# Designing a minibinder against glutathione transferase

The target is a glutathione transferase from fabids.

Target sequence: MAEEVVLFAAFKAYWGEEKEREKDVEEICGLLKFLEEELKEKRFFGGKSIGMVDIIANSIAFWLGVFEEASGVKLLMREKFPKLTNWSHEFVSNSVVKECLPPREKLVAYFRNRFGGSNASK

Starting binder: SNKSLMNVSPRQMKILKPLIIFEDKLVYPMYVIIAASKFDTDIDKEAKKLLKKYFAKAKDRQKAIEKDDDDKIKEYSLETIILFVFFQKLFQ

Modelled complex:
């Protein structure tokens, strides 16, 4: 019970009640818009190479994708965030990053089995 | 790896601060969900230990943000990256 009260916007956007989800989705999309604008024409937030901002943003590049596939709810859409979508692909495809990331398919199965599909409209 | 990561420009710091606030919201629910996974006892135990360390450092980083202490923000962010990498390796 208390652990459910401390859940944050990102998790609630995928597995929360529809009314609460709309508020959390707006918050996430606001951040995505900010990052889309700040990426500008750069390959990475660190410029030509991966920097600290990019690594901290692994939650967007990798974990949002895991949550999207496990829940069926999509937030990082190519038509709304084309630069950030391309950045996400560039980041997770980097050989060093790839070695540090957990197996995506195993995580998707874990969250899908643990929490099931989203109660929200997809 | 560590030295080049600490080279964070003022423009990058402007991006990093709001991103850190969002990451704490995203990473925290992920850790809580995994830690509440009572069905995998070994991963659950280690995940809870890493979660405790992560939140202690994230709290210090939040205070550094409030004080606009860019050096500590970078230092604590590197520490949370390291803890997050260990956490992610629990699934390998």
């Amino acid at each position: 019970m208390a652990e459910e009260v401390v859940l944050f916007a990102a998790f609630k956007a995928y597995w929360g009640e529809e009314k609460e989800r709309e508020k959390d989705v707006e918050e996430i999309c606001g951040l995505l818009k900010f990052l889309e604008e700040e990426l500008k024409e750069k390959r990475f937030f660190g410029g030509k190479s991966i920097g600290m901002v990019d690594i901290i943003a692994n939650s967007i590049a990798f974990w949002l994708g895991v949550f999207e596939e496990a829940s069926g709810v999509k937030l990082l859409m190519r038509e709304k965030f084309p630069k950030l979508t391309n950045w996400s692909h560039e980041f997770v495809s980097n050989s060093v990053v790839k070695e540090c990331l957990p197996p995506r398919e195993k995580l998707v199965a874990y969250f899908r089995n643990r929490f099931g599909g989203s109660n929200a409209s997809k | 790896s560590n030295k080049s990561l600490m080279n964070v420009s003022p423009r990058q710091m402007k991006i990093l601060k709001p991103l850190i606030i969002f990451e704490d919201k995203l990473v925290y629910p992920m850790y809580v969900i995994i830690a509440a996974s009572k069905f995998d006892t070994d991963i659950d135990k280690e995940a809870k230990k890493l979660l405790k360390k992560y939140f202690a450092k994230a709290k210090d980083r939040q205070k550094a943000i409030e004080k606009d202490d860019d050096d500590k923000i970078k230092e604590y962010s590197l520490e949370t990256i390291i803890l997050f990498v260990f956490f992610q390796k629990l699934f390998q």

All structures and outcomes here are computed, with each predicted complex judged at its interface rather than measured.

## Step 1: P18→K and S77→T

What do lysine in binder helix 2 and threonine in helix 4 do?

Prediction: The design ranks better and becomes the template. K18 lies against target F34, as proline did. T77 keeps serine's contact with target M52 and adds I56, plausibly through its extra methyl group. Either substitution could be responsible.

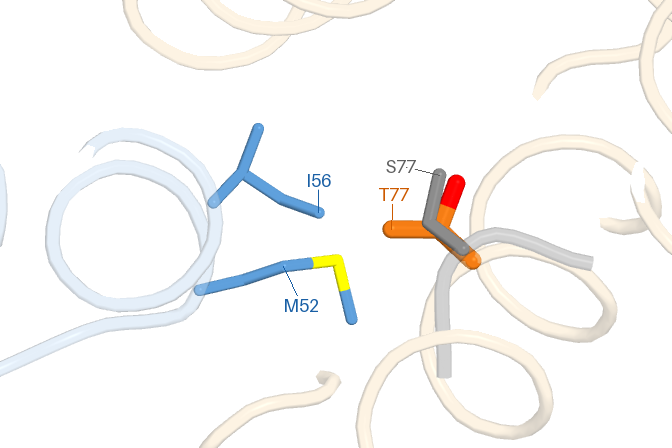
S77→T beside target M52 and I56, with the old side chain gray, the new one orange and target residues blue. Only one of the repeated predictions is pictured each time, with dashes for its possible hydrogen bonds; the text goes by what most predictions agree on, which may be fewer bonds.

## Step 2: I15→H, K25→Y and I81→L

How does the template take histidine and tyrosine in helix 2, with leucine in helix 4?

Prediction: Predicted affinity falls sharply, and no reliable pose emerges. In the template, I15 touches target F34, E38 and V53, K25 pairs with target E27, and I81 meets target I55 and I56. Disturbing any of these could explain the loss.

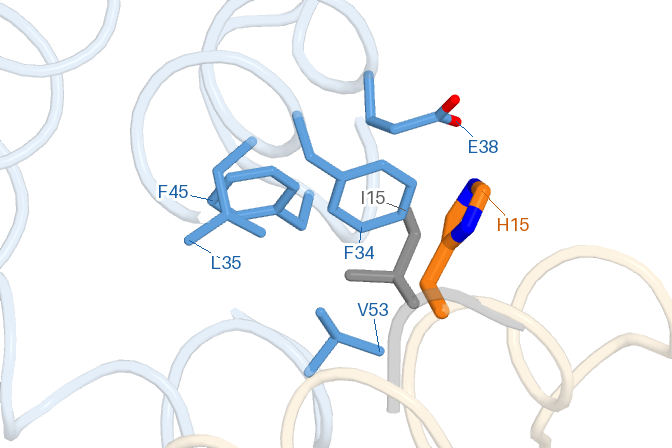
I15→H with target F34, L35, E38, F45 and V53.

## Step 3: Q12→R and S37→L

What about arginine in helix 2 and leucine in the following loop?

Prediction: This is a much poorer predicted binder. Q12 hydrogen-bonds to the backbone of target F45 and touches V53. Arginine keeps that bond but leaves V53 and nears target K42, where like charges may repel. S37 only grazes target Y110, while L37 reaches R114 and F115.

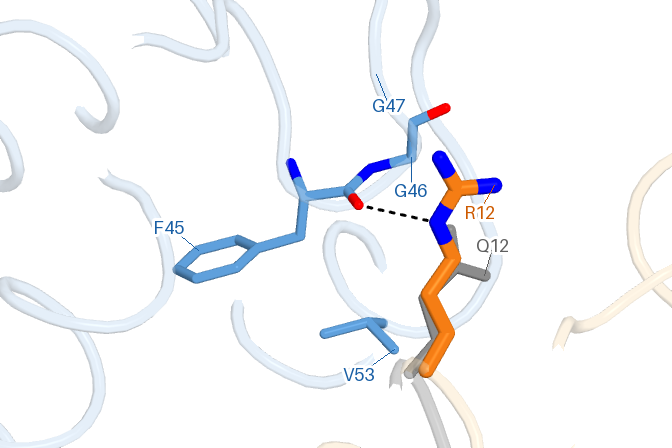
Q12→R with target F45, G46, G47 and V53.

## Step 4: I33→L

Does side-chain branching matter here in helix 2?

Prediction: The ranking holds about level, so the template stays. I33 rests on target Y110 and F111; leucine meets F11, F111 and F115, with a backbone hydrogen bond to Y110. Both shapes seem to suit this aromatic patch.

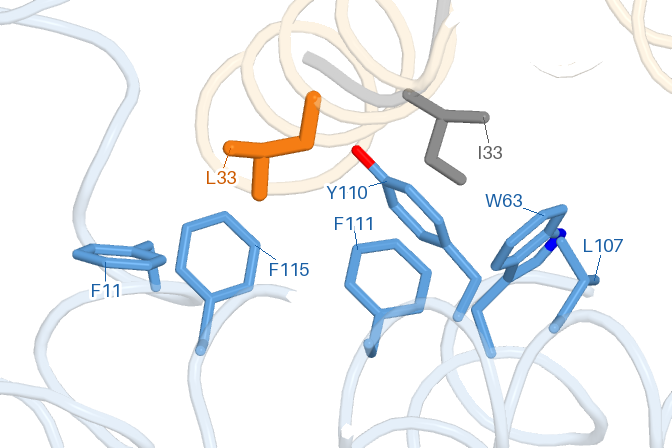
I33→L among target F11, Y110, F111 and F115.

## Step 5: L5→F and L16→F

What happens when leucines in helices 1 and 2 become aromatic?

Prediction: The pair is expected to reduce affinity greatly. F5 adds target M52 to leucine's G51 and I55, and F16 adds target V53 to M52 and I56. These gains do not explain the fall, though rigid rings may fit this surface poorly.

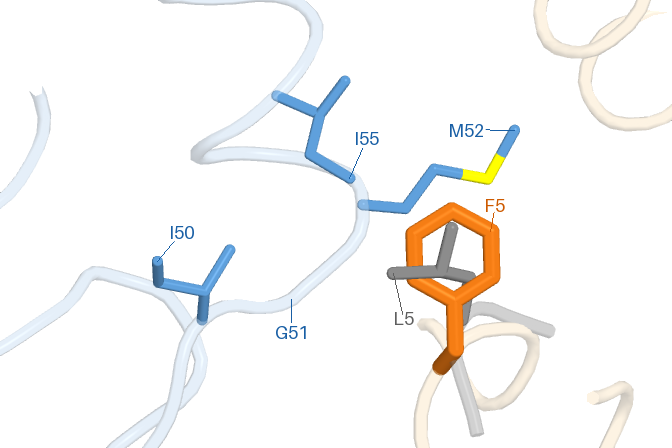
L5→F beside target I50, G51, M52 and I55.

## Step 6: Y28→F

Does this helix 2 tyrosine need its hydroxyl?

Prediction: Predicted affinity is essentially unchanged, and the template keeps tyrosine. Y28 has no consistent target partner, whereas phenylalanine touches target L7. Binder L26, P29 and I33 each lose a contact, perhaps offsetting that gain.

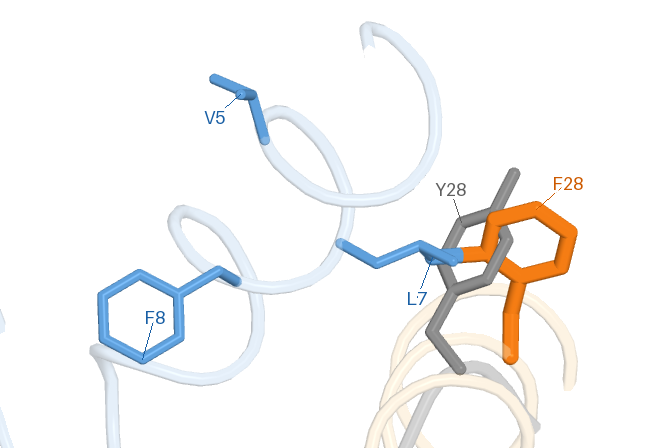
Y28→F near target V5, L7 and F8.

## Step 7: F22→D and I33→T

Can helix 2 trade two hydrophobic residues for polar ones?

Prediction: The design ranks far worse. D22 touches target L31, as phenylalanine did, but placing a charge against leucine is probably costly. T33 only brushes target F111 and F115, where isoleucine sat against Y110 and F111.

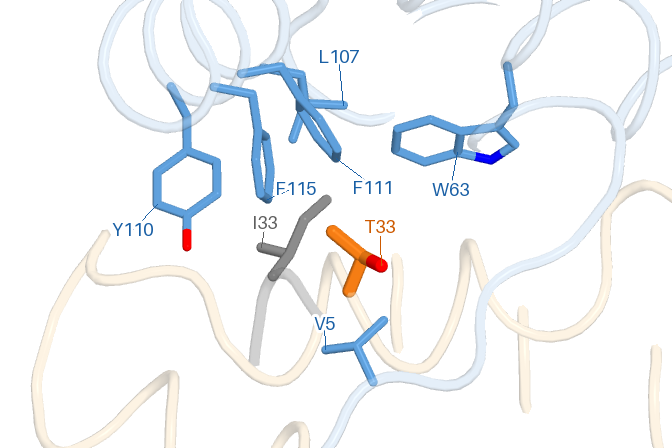
I33→T with target Y110, F111 and F115.

## Step 8: Y28→F and I33→N

What if the phenylalanine comes with an asparagine at 33?

Prediction: The ranking scarcely moves, and neither is kept. Position 28 lacks a lasting contact with either ring, and N33 leaves target Y110 and F111 for L7. This tolerance of a polar residue points tentatively to D22 as the problem in step 7.

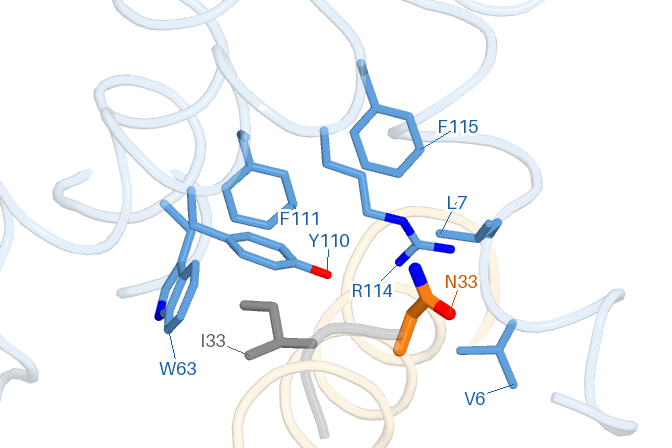
I33→N with target L7, Y110 and F111.

## Step 9: F22→P, E23→D and P29→K

How does helix 2 respond to a relocated proline, a shorter acid and a new lysine?

Prediction: Predicted affinity rises, making this the template. The pose shifts, with P22 still on target L31. E23 hardly reached target I56, but D23 lies against I56 and I60 and hydrogen-bonds to S59. Position 29 moves from target F8 to F67. No substitution can be credited individually.

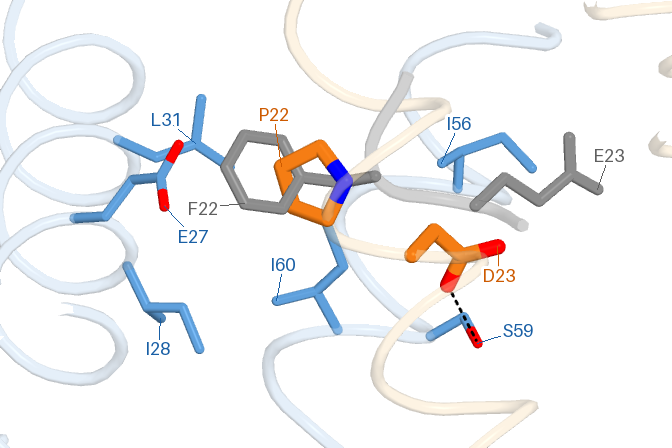
F22→P and E23→D near target L31, I56, S59 and I60.

## Step 10: Y28→F

What does removing the hydroxyl do on this template?

Prediction: Now the design ranks far worse. Here Y28 touches target L7, and phenylalanine loses that contact. The pose shifts, separating binder L19 from target A57 and I60, and binder P22 from L31. The hydroxyl's role is unclear, but its value seems to depend on the surrounding design.

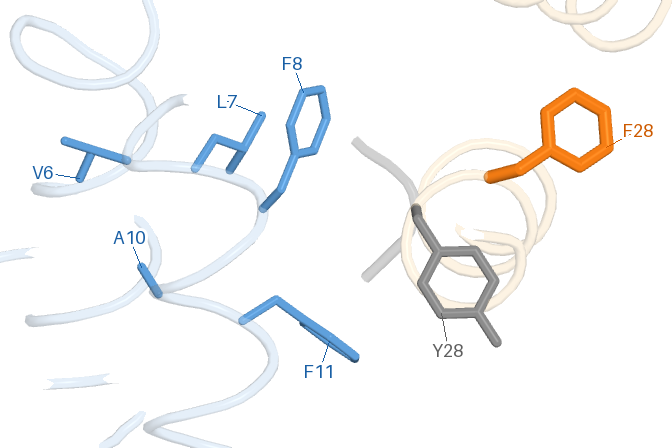
Y28→F near target L7, F8, A10 and F11.

## Step 11: P22→F

What follows from restoring phenylalanine at 22?

Prediction: The substitution is expected to enhance affinity and joins the template. Proline touches only target L31, while the ring also reaches I28, S59, I60 and L64. It probably fills this largely hydrophobic pocket better, and removing proline may steady the helix.

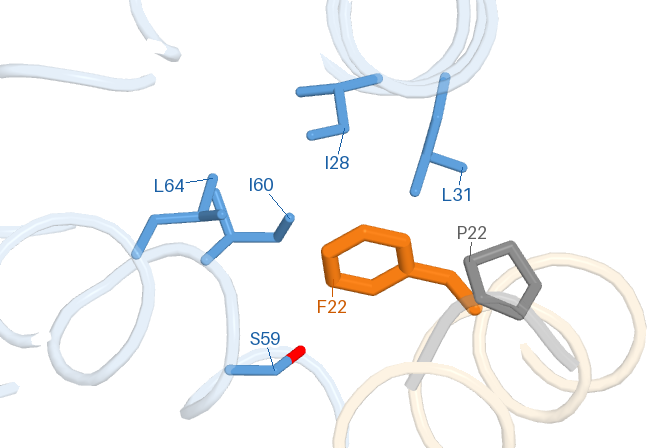
P22→F among target I28, L31, S59, I60 and L64.

## Step 12: I33→E and K38→W

How do an acid in helix 2 and tryptophan in the next loop fare?

Prediction: Predicted affinity drops steeply. E33 gives up isoleucine's contact with target F111 but forms a salt bridge with R114. W38 reaches target K106, L107 and Y110, where lysine had no regular partner. Binder K25 and K29 lose their salt bridges to target E27 and D24, which may outweigh the gains.

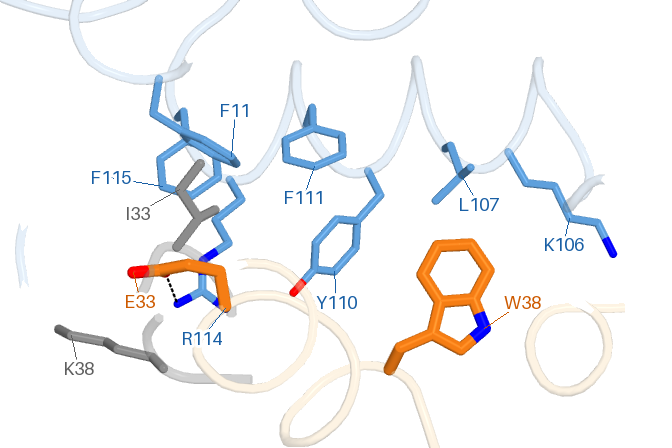
I33→E and K38→W with target K106, L107, Y110, F111 and R114.

## Step 13: M30→I and F39→E

What about isoleucine in helix 2 and glutamate in the loop?

Prediction: The design ranks about the same and is not adopted. I30 retains methionine's partners, target W63, F67 and F111, suggesting either aliphatic chain serves. E39 keeps phenylalanine's contact with target R114 but loses N113.

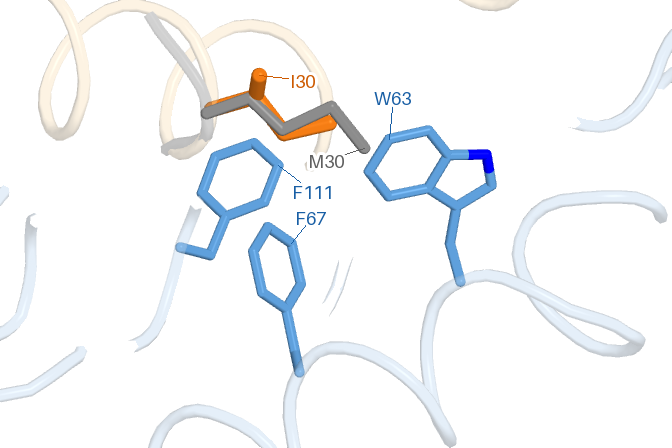
M30→I against target W63, F67 and F111.

## Step 14: L16→M, K29→I and I33→S

How do methionine, isoleucine and serine work together in helix 2?

Prediction: Little change in affinity is expected, so the template stands. M16 loses target V53, and S33 loses target F111. Position 29 keeps target W15 and trades its salt bridge with D24 for contact with F11 and F67, possibly an even exchange.

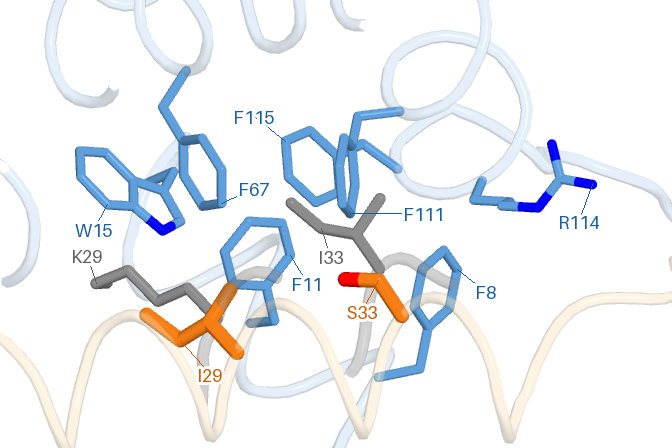
I33→S and K29→I with target F11, W15, F67, F111 and R114.

## Step 15: L16→M

What does the methionine do alone?

Prediction: It ranks level with the template, which keeps leucine. M16 stays on target M52 and I56 but misses V53, so that contact appears dispensable here.

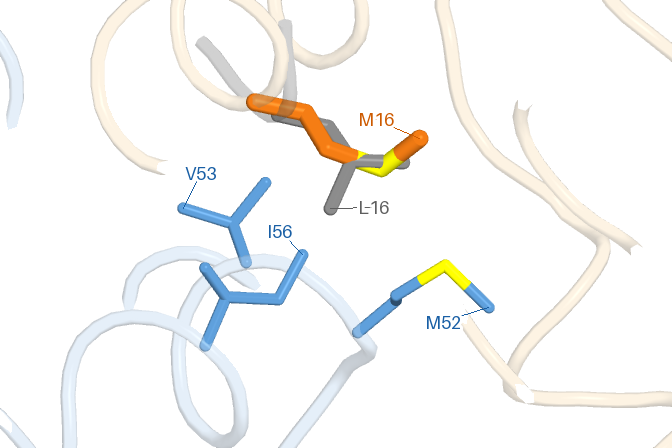
L16→M beside target M52, V53 and I56.

## Step 16: K14→S

Does this helix 2 position need a long side chain?

Prediction: Predicted affinity holds steady, and lysine stays. K14 leans on target F34, while serine has no stable contact. The loss may matter little because binder I15 and K18 also cover that ring.

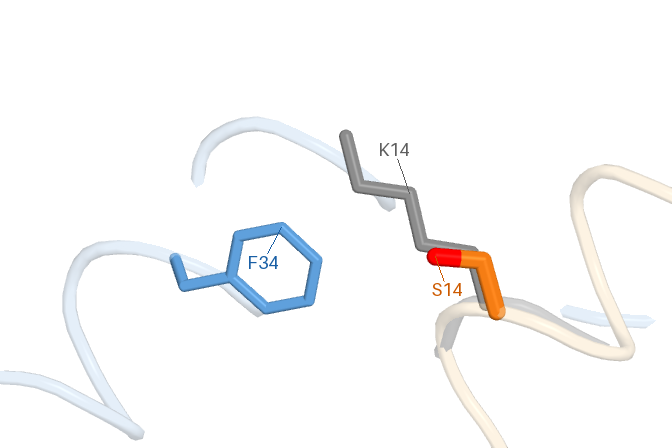
K14→S near target F34.

## Step 17: M30→Y, Y31→D and F91→Q

What comes of more polar residues in helices 2 and 4?

Prediction: This is a far poorer predicted binder, with a shifted pose. Y30 loses methionine's hold on target W63, F67 and F111, and Q91 loses phenylalanine's on P102, L107 and Y110. Neither residue at 31 engages the target consistently. The lost hydrophobic packing is a likely cause.

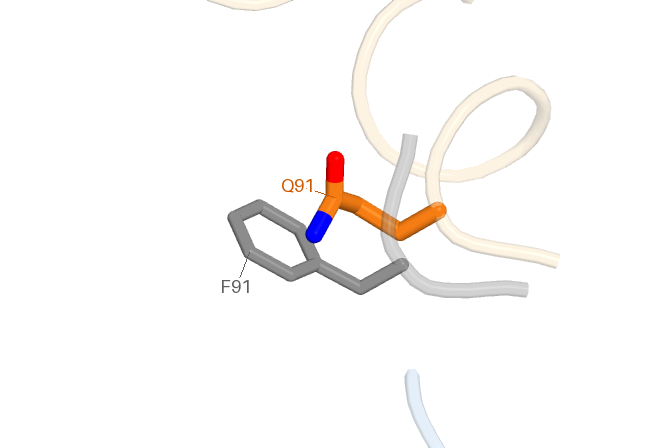
F91→Q, with the old binder overlaid on the new pose and no target residue near enough to draw.

## What this target wants

The best design comes from step 11 and carries P18→K, E23→D, P29→K and S77→T. It ranks far better than the start, with a confidently predicted interface.

Final binder: SNKSLMNVSPRQMKILKKLIIFDDKLVYKMYVIIAASKFDTDIDKEAKKLLKKYFAKAKDRQKAIEKDDDDKIKEYTLETIILFVFFQKLFQ

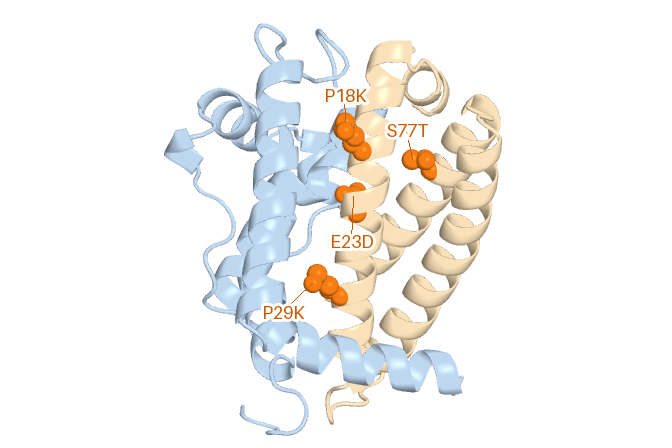
The final complex, target pale blue and binder pale orange, with side chains that differ from the start as orange spheres.

The predictions favor a hydrophobic face on binder helices 2 and 4. The clearest single preference is phenylalanine at 22, in the pocket around target L31 and I60. Leucine or methionine at 16, along with T77 and I81, covers the patch around target M52 and I56. Methionine or isoleucine at 30 meets target W63, F67 and F111, while F91 lies on P102, L107 and Y110.

Polar contacts border this face: binder Q12 with the backbone of target F45, D23 with target S59, K25 with target E27 and K29 with target D24. Binder position 14 accepts serine, and 33 tolerates leucine and, in combinations, asparagine or serine.

The predictions favor keeping binder Y28, whose replacement is costly in one setting. They also caution against charge at 22, arginine at 12, paired phenylalanines at 5 and 16, and polar replacements at 15, 30 and 91, though these are seen only in combined substitutions. Extra contacts alone do not make a better predicted binder.